# Antibody Fv variants against a Selenomonas HPt domain-containing protein

Target, an HPt domain-containing protein from Selenomonas: MEQLEIKQILSDAGTDYNKGLERFMGNVALYHKFLLKFLDDSSFAKFKESFAASDMEQAAKSVHTLKGTAGNLSLMSLFTAADEMVQALRVGKSSQETGPLAEQVEKVYNETCEAIRKTIK

Starting Fv, numbered sequentially along each chain: VH: EVQLVESGGGLVKPGGSLRLSCAASGFTFSKYDMHWVRQTPEKRLEWVATIDDDGEYTYFPDSVKGRFTISRDNAKNSLYLQMNSLRAEDTAVYYCARLLEIFPGPDDDLNDVWGQGTTVTVSS VL: DIVMTQTPLSLSVTPGQPASISCKSSQRDDYGYVVGQVNWYLQKPGQSPQLLIYYDIDRASGVPDRFSGSGSGTDFTLKISRVEAEDVGVYYCMQSTLISYTFGGGTKVEIK

Backbone model:
């Protein structure tokens, strides 16, 4: 798959591709290798599990890590969704507020991962 | 049980070369990126090389780029650092390390592994 | 070319008292945060460095809960809520990116 097509797929799903590539010193193959490695990241699964169990200490740690990994790869829609959840958990917002944020993190996570999977062909 | 053991340190003159080895055991070596980190006599820690799990990509800081090469033999669970054109400022204890990966999977070890280090002295 | 500025250079602490160590990253980003993850290490006398904190805030296996990491933007902190004799050594922060690693200059912690 051509680089320009990969860039379009990822950008449509909220990745700042040019910024991500810049962080990898312009090495396209290396950036794409790390995007594929992100599919093995367990932070979202740990967040979902702990949030469902009302373990908010662990949920906060997991979504903080997810925010960091998303930022490292310039997955900016996911970074933003994760950051909103981090902030809500930090100030102790209610389940009426955190529930929709958790749904948004899951939605954006799935969209981001789906876009990355499309780049494999 | 997880272990990294460095060897190959010694005294060498400026401009000389030295090859360090690191033997890994107790984990699946081929699944992990591997690193060399050195500690100077002033106790500063400096990263000096990384090689990815299959050996395709290598990374170095500017201070050693072009002088050091890193390699691995996954069949022998071994990591190597070839140091050429050595300088007095390369004097350090050299650690082999498996640093915690940025993307831990479900089965990932959530800790670092460091060897005991091997001493390299570059002196006239 | 990231520089991690670690302060203080040394601490002399009465047993049972808290300690705090700061690291500041020179990394600049249009988003206003460090692009990377910060780890903290302790090197006890005569030993190799050991991981204390990873991903800014998570304790490594076997690390007591008196150690905690925090940070936002470019500023990161390691806190020890009650320093014990076994906590003596040199503490280092490290910022990792996917292609480079930068250590802070170290903080020597002693018991008074």
């Amino acid at each position: 798959m051509e680089q320009l097509e990969i860039k379009q797929i990822l950008s449509d799903a909220g990745t700042d591709y040019n910024k991500g590539l810049e962080r990898f010193m312009g090495n396209v193959a290396l950036y794409h290798k790390f995007l594929l490695k992100f599919l093995d990241d367990s932070s979202f699964a740990k967040f979902k599990e702990s949030f469902a169990a009302s373990d908010m200490e662990q949920a906060a740690k997991s979504v903080h890590t997810l925010k960091g990994t998303a930022g490292n790869l310039s997955l900016m829609s996911l970074f933003t969704a994760a950051d909103e959840m981090v902030q809500a958990l930090r100030v102790g917002k209610s389940s009426q507020e955190t529930g929709p944020l958790a749904e948004q993190v899951e939605k954006v996570y799935n969209e981001t991962c789906e876009a990355i999977r499309k780049t494999i062909k | 049980e997880v272990q990294l053991v460095e060897s190959g340190g010694g005294l060498v003159k400026p401009g000389g070369s030295l090859r360090l080895s690191c033997a890994a055991s107790g984990f699946t070596f081929s699944k992990y990126d591997m690193h060399w980190v050195r500690q100077t006599p002033e106790k500063r820690l400096e990263w000096v090389a990384t090689i990815d799990d299959d050996g395709e990509y290598t990374y170095f800081p500017d201070s050693v780029k072009g002088r050091f090469t890193i390699s691995r033999d996954n069949a022998k669970n071994s990591l190597y650092l070839q140091m050429n054109s050595l300088r007095a400022e390369d004097t350090a204890v050299y650690y082999c390390a498996r640093l915690l990966e940025i993307f831990p999977g479900p089965d990932d070890d959530l800790n670092d592994v460091w060897g005991q280090g091997t001493t390299v002295t570059v002196s006239s | 070319d990231i520089v991690m500025t670690q302060t203080p250079l040394s601490l002399s602490v009465t047993p049972g008292q808290p300690a705090s160590i700061s690291c500041k990253s020179s990394q600049r980003d249009d988003y206003g945060y460090v692009v990377g993850q910060v780890n903290w290490y302790l090197q006890k006398p005569g030993q190799s460095p050991q991981l204390l904190i990873y991903y800014d805030i998570d304790r490594a296996s076997g690390v007591p809960d008196r150690f905690s990491g925090s940070g936002s933007g470019t500023d990161f902190t390691l806190k020890i809520s009650r320093v014990e004799a076994e906590d003596v050594g040199v503490y280092y922060c490290m910022q990792s990116t996917l292609i480079s690693y930068t250590f802070g200059g170290g903080t020597k912690v002693e018991i008074k």

None of these binders has been made or tested, so every structure and binding effect is a computed prediction.

## CDR-L1 and CDR-H2

Is light V35N predicted to be deleterious to binding of the target?

Result: No, it is predicted to be neutral. In the starting design, light Val35 of CDR-L1 rests against target Arg23. The more polar asparagine only grazes target Arg23, Gly68, Gly71 and Asn72, while heavy Tyr57 picks up a contact with target Ala29. The valine's packing seems to contribute little. The starting design remains the template, the best design so far, on which the next variant is built.

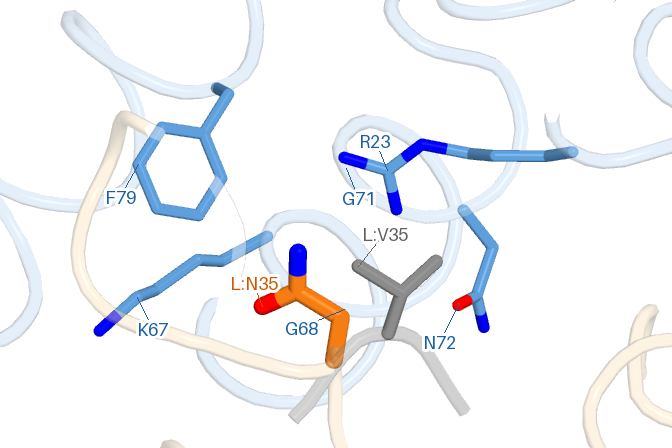
Light V35N, with the old side chain in gray, the new one in orange, and target residues including Arg23, Gly71 and Asn72 in blue. Throughout, dashed lines are the polar contacts of just the one model drawn; the text follows the consensus of the predictions, so the two can differ.

Is the computed effect of heavy D52N on affinity positive, negative, or null?

Result: Null. Heavy Asp52 in CDR-H2 forms a salt bridge with target Lys33. Asparagine has a similar shape but no charge, and it hardly meets the lysine. Heavy Asp53 and Asp54 also pair with that lysine, which may cover the loss. The template is unchanged.

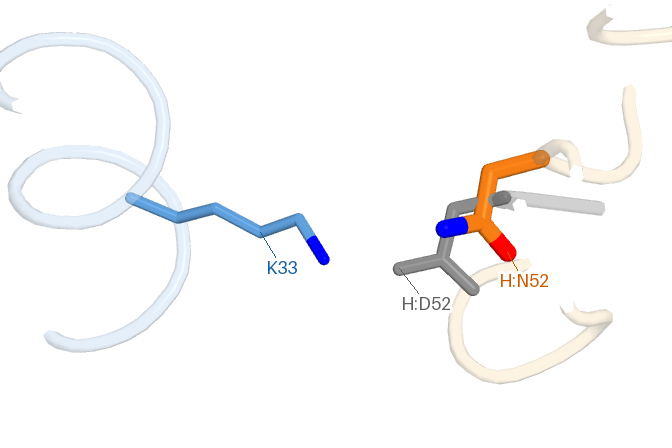
Heavy D52N beside target Lys33.

Does heavy D52S weaken the modelled interaction between binder and target?

Result: No, it is essentially unaffected. The short, uncharged serine also gives up the salt bridge and keeps only a glancing contact with target Lys33. Neither the charge nor the exact shape of heavy Asp52 appears necessary. The template stays as it is.

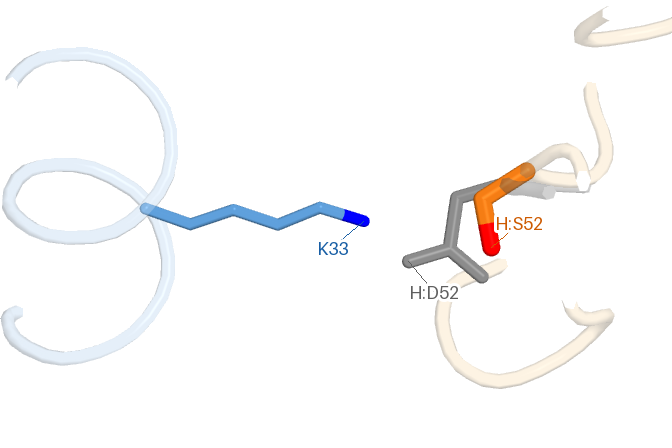
Heavy D52S beside target Lys33.

## The heavy chain at target Phe34 and Lys37

Does heavy F103W make a better, worse, or equivalent binder in the prediction?

Result: Equivalent. Heavy Phe103 in CDR-H3 lies against target Phe34, Lys37, Thr69 and Leu73. Tryptophan keeps all of these except the leucine, reaches target Phe38 and Asp41, and hydrogen bonds to that aspartate. Light Val35 and Ile99 also gain contacts, with target Gly71 and Phe34 respectively.

However, the backbone hydrogen bond from heavy Pro104 to target Ser42 disappears, as does the salt bridge from light Asp30 to target Lys19. The gains and losses from the larger ring may cancel, and the template keeps phenylalanine.

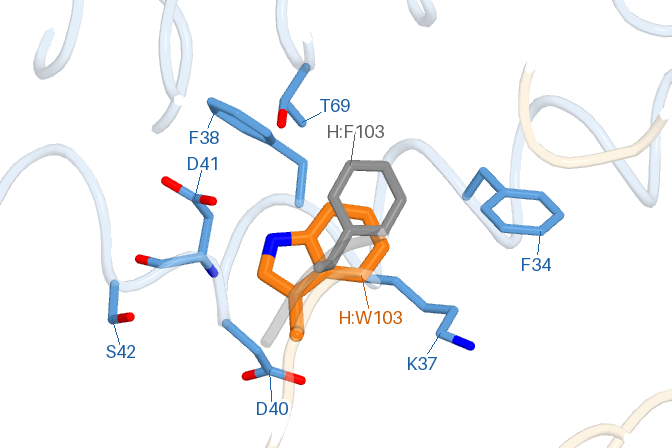
Heavy F103W among target Phe34, Lys37, Phe38, Asp41 and Thr69.

Say heavy F103I goes into the binder. Is the prediction a gain, a loss, or no real change in binding?

Result: A gain. Isoleucine keeps the phenylalanine's contacts with target Lys37 and Thr69 but lets go of target Phe34 and Leu73. Light Leu98 now meets that leucine, and heavy Pro104 settles against target Thr65. A compact hydrophobic side chain may let the surrounding loops seat better, even though it touches less of the target itself. This variant becomes the template.

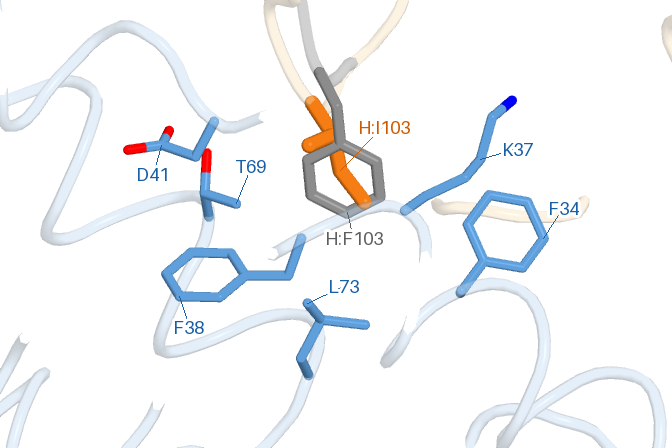
Heavy F103I among target Phe34, Lys37, Thr69 and Leu73.

Does predicted binding rise after heavy D33Y?

Result: No, it falls. Heavy Asp33 in CDR-H1 only brushes target Lys37, whereas tyrosine presses against target Phe34. Heavy Ile103 takes over the contact with target Leu73 from light Leu98, and light Gly36 gains a backbone hydrogen bond to target Asn72. Meanwhile, heavy Pro104 loses its backbone hydrogen bonding with target Ser42. The bulky ring may nudge CDR-H3 out of a favorable position. The mutation is not carried forward.

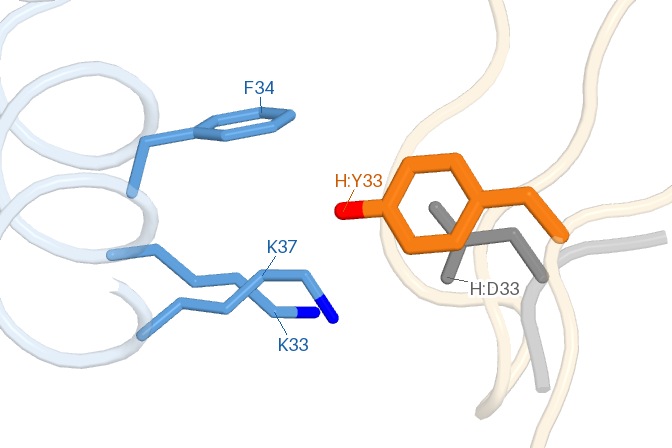
Heavy D33Y near target Lys33, Phe34 and Lys37.

## Along CDR-L1

Is light Y31F expected to harm binding of the target?

Result: No, its predicted effect is neutral. Light Tyr31 hydrogen bonds to target Asp16 and lies against both that residue and target Met76. Without the hydroxyl, phenylalanine loses the hydrogen bond, but it stays on the methionine and leans on target Lys19 and Arg23. This new packing may offset the loss. The template keeps tyrosine.

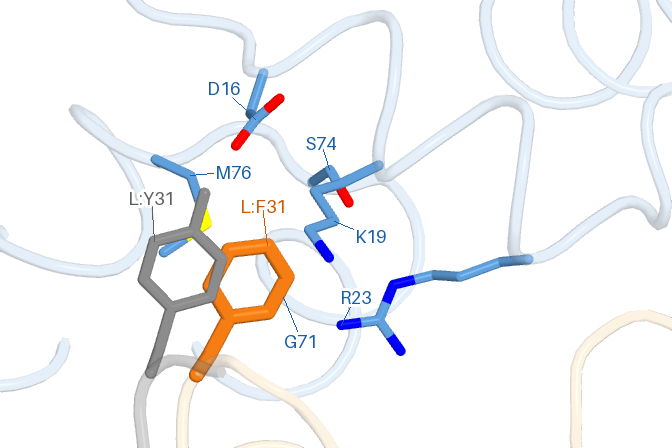
Light Y31F with target Asp16, Lys19, Arg23 and Met76.

Is the effect of light V35S on modelled affinity positive, negative, or null?

Result: Null. In the current template, light Val35 sits against target Gly71 and makes a backbone hydrogen bond to target Asn72. Serine only skims target Gly68 and Asn72, while light Tyr31 gains a contact with target Lys19. Since asparagine and serine are both tolerated, this position does not seem to need a hydrophobic side chain. The template is unchanged.

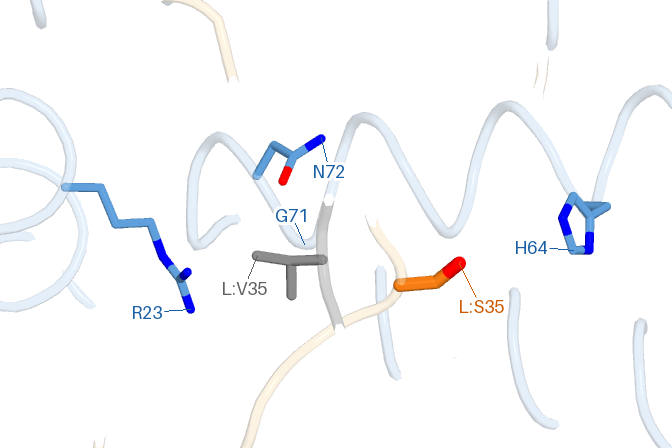
Light V35S near target Arg23, Gly71 and Asn72.

Does light Y31D weaken the predicted interaction?

Result: No, it stays about the same. Aspartate gives up the tyrosine's packing and its hydrogen bond to target Asp16, and puts a negative charge close to that acidic residue. Light Tyr33 gains a contact with target Met76, which may help. Even so, like charges normally repel, and the contacts do not fully explain the tolerance. The template again keeps tyrosine.

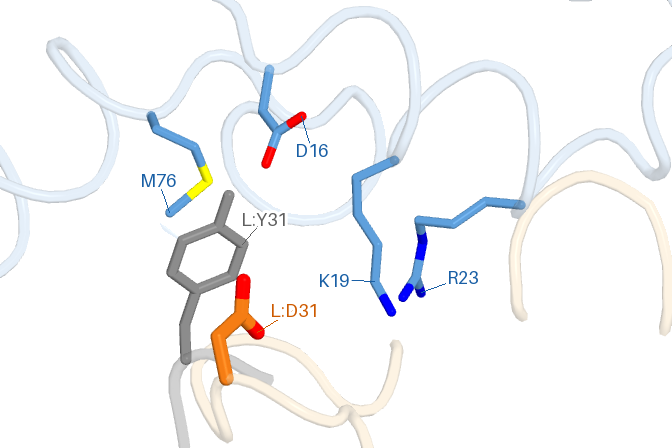
Light Y31D with target Asp16, Lys19, Arg23 and Met76.

How does light Q37F fare in the prediction: better binder, worse binder, or equivalent?

Result: Better binder. Light Gln37 makes only faint contact with target Thr65, Gly68, Thr69 and Asn72. Phenylalanine lies against target Thr65 and Gly68. A glycine leaves a shallow hollow on a helix surface, and a flat ring plausibly covers it better than a flexible, polar glutamine does.

Elsewhere, heavy Ile102 gains packing with target Asn72 and heavy Ile103 with target Phe38, while light Tyr31 loses its packing with target Asp16. The new template carries light Q37F together with heavy F103I.

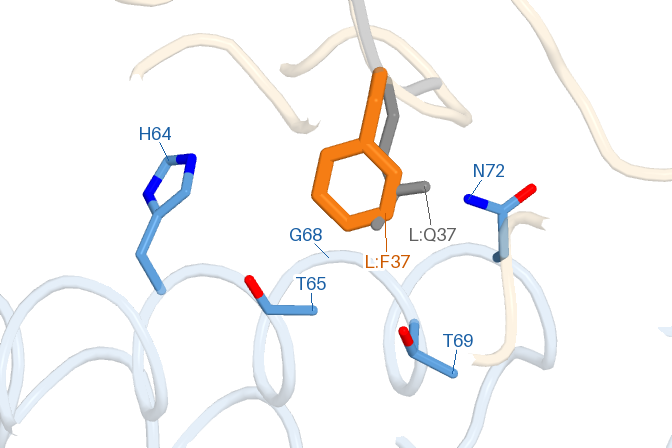
Light Q37F beside target Thr65, Gly68, Thr69 and Asn72.

## Across the heavy-chain loops

Suppose the binder carries heavy G105A. Is a gain, a loss, or no real change in binding expected?

Result: No real change. Heavy Gly105 in CDR-H3 makes a backbone hydrogen bond to target Ser42. Alanine loses it and scarcely reaches target Asp40 and Ser42, but neighboring heavy Pro106 comes to rest on the serine. The exchange appears roughly even, and the template keeps glycine.

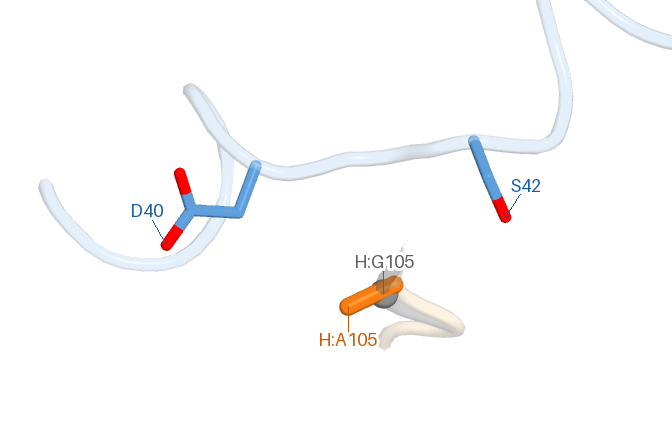
Heavy G105A near target Asp40 and Ser42.

Does computed binding rise after heavy D33Q?

Result: No, it stays flat. In this template, heavy Asp33 forms a salt bridge with target Lys37. Glutamine gives that up and just grazes target Phe34. Because removing the charge is tolerated, the earlier loss with tyrosine more likely reflects the size and rigidity of its ring. The template stands.

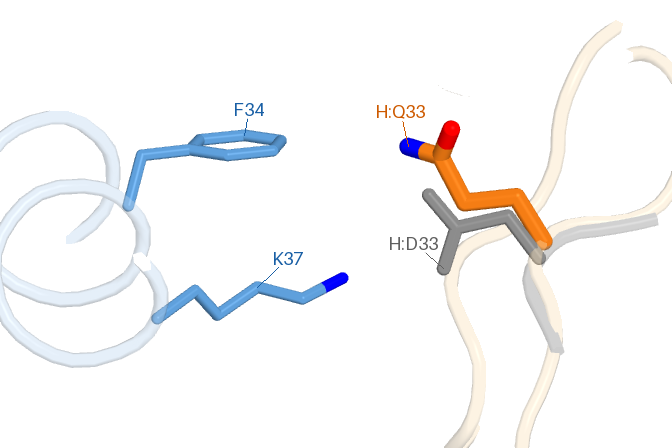
Heavy D33Q near target Phe34 and Lys37.

Is heavy Y59H deleterious to modelled binding?

Result: No, it is neutral. Heavy Tyr59 in CDR-H2 leans on target Leu30, and histidine does the same. A smaller, more polar ring seems sufficient for this contact. The template retains tyrosine.

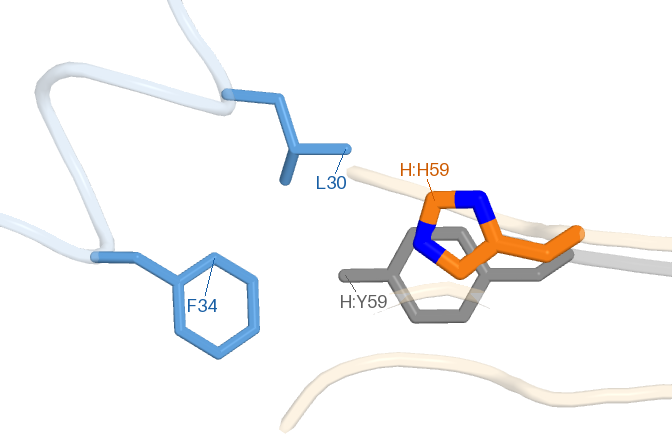
Heavy Y59H near target Leu30 and Phe34.

## Facing target Gly68, Lys33 and Ser42

Is the predicted effect of light F37I on affinity positive, negative, or null?

Result: Negative, by a large margin. Light Phe37 covers target Thr65 and Gly68, whereas isoleucine finds no lasting contact with the target. Heavy Ile103 also loses its packing with target Asp41. Hydrophobicity alone is apparently not enough here, as the shorter, branched side chain probably lacks the ring's reach and flat face. Phenylalanine stays in the template.

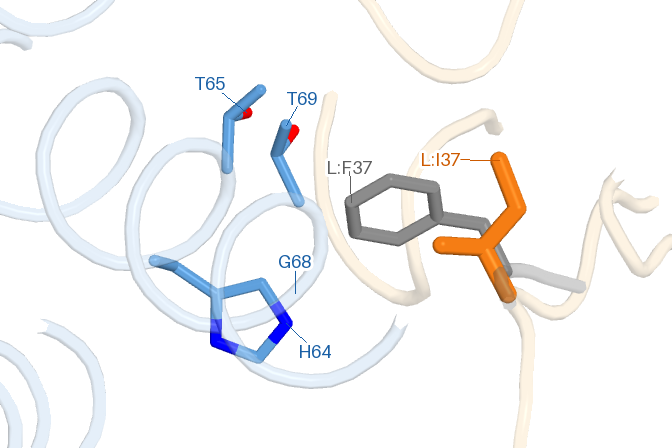
Light F37I beside target His64, Thr65, Gly68 and Thr69.

Does heavy D52Y weaken the computed interaction with the target?

Result: No, it is essentially unaffected. Tyrosine trades the aspartate's salt bridge with target Lys33 for packing against target Leu30 and Phe34. Heavy Tyr57 also gains a contact with target Asn27, and light Ile99 with target Met25. Aspartate, asparagine, serine and tyrosine all fare alike here, which suggests a permissive position. The template is unchanged.

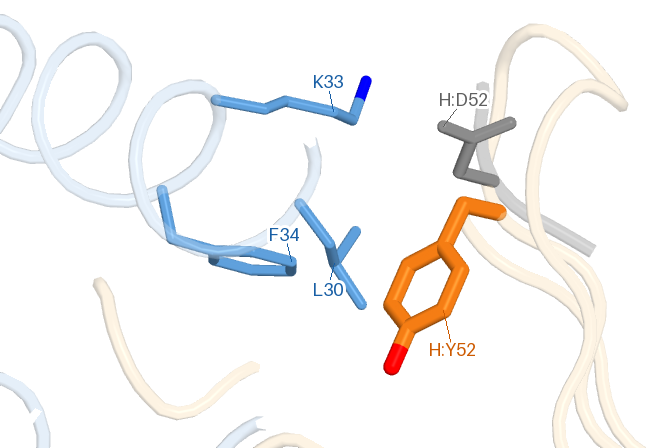
Heavy D52Y with target Leu30, Lys33 and Phe34.

Say heavy P104Q is introduced. Does predicted binding show a gain, a loss, or no real change?

Result: A gain. Heavy Pro104 hydrogen bonds through its backbone with target Ser42 and touches target Thr65. Glutamine keeps the hydrogen bonding but leaves the threonine. Heavy Pro106 gains packing with target Ser42. Heavy Ile102 swaps its backbone hydrogen bond to target Thr69 for packing there and no longer rests on target Asn72, while heavy Asp33 loses its salt bridge with target Lys37.

These mixed changes do not clearly explain the gain, though removing proline's backbone constraint may let CDR-H3 settle more comfortably. This variant becomes the template.

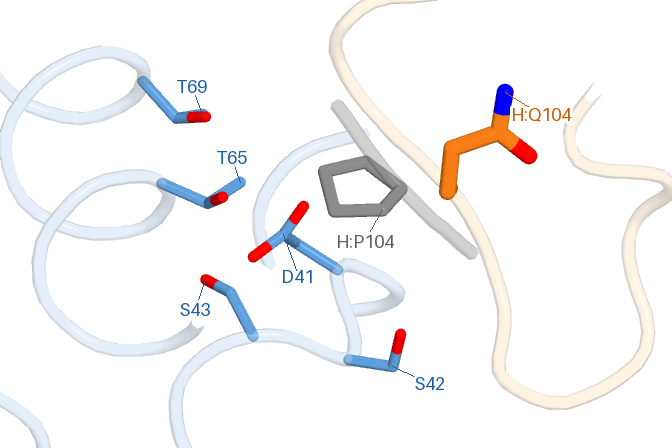
Heavy P104Q near target Asp41, Ser42, Thr65 and Thr69.

## The whole interface

The best variant of the series combines heavy F103I, heavy P104Q and light Q37F. It is predicted to bind far better than the starting design, and its interface is modelled with confidence.

Its sequence: VH: EVQLVESGGGLVKPGGSLRLSCAASGFTFSKYDMHWVRQTPEKRLEWVATIDDDGEYTYFPDSVKGRFTISRDNAKNSLYLQMNSLRAEDTAVYYCARLLEIIQGPDDDLNDVWGQGTTVTVSS VL: DIVMTQTPLSLSVTPGQPASISCKSSQRDDYGYVVGFVNWYLQKPGQSPQLLIYYDIDRASGVPDRFSGSGSGTDFTLKISRVEAEDVGVYYCMQSTLISYTFGGGTKVEIK

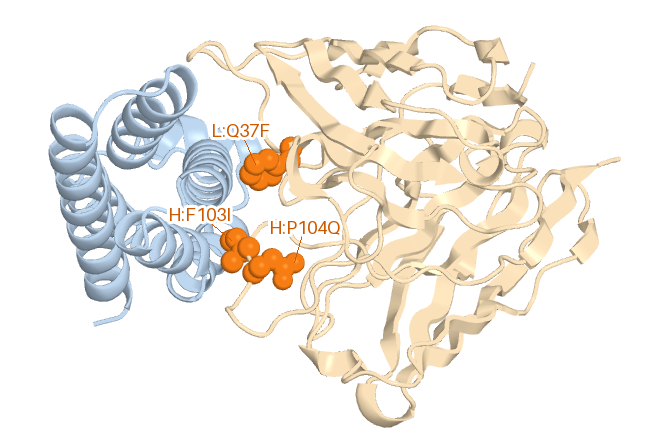
The whole final complex, with the target in pale blue, the binder in pale orange, and the side chains that differ from the start as orange spheres.

## What this target wants from a binder

The predictions favor a flat aromatic side chain at light position 37, lying over target Thr65 and Gly68. In CDR-H3, they favor compact, hydrophobic isoleucine over an aromatic ring at heavy position 103, against target Lys37, Phe38 and Asp41. At heavy position 104 they prefer glutamine to proline, with the backbone still bonded to target Ser42.

Around these positions, the modelled interface pairs acidic binder residues with basic target residues: heavy Asp52, Asp53 and Asp54 with target Lys33, heavy Glu101 with target Lys37, light Asp29 with target Arg23, and light Asp30 with target Lys19. Hydrophobic light Leu98 and Ile99 cover target Phe24 and Phe34, and CDR-L2 meets target Lys61, His64 and Thr65. Of these binder residues only heavy Asp52 is varied, so the importance of the others is inferred from contacts alone.

Heavy positions 52, 59 and 105 and light positions 31 and 35 accept the mutations tried with little predicted effect. The predictions argue against a bulky ring at heavy position 33 and, most strongly, against replacing the ring at light position 37 with a shorter, branched side chain.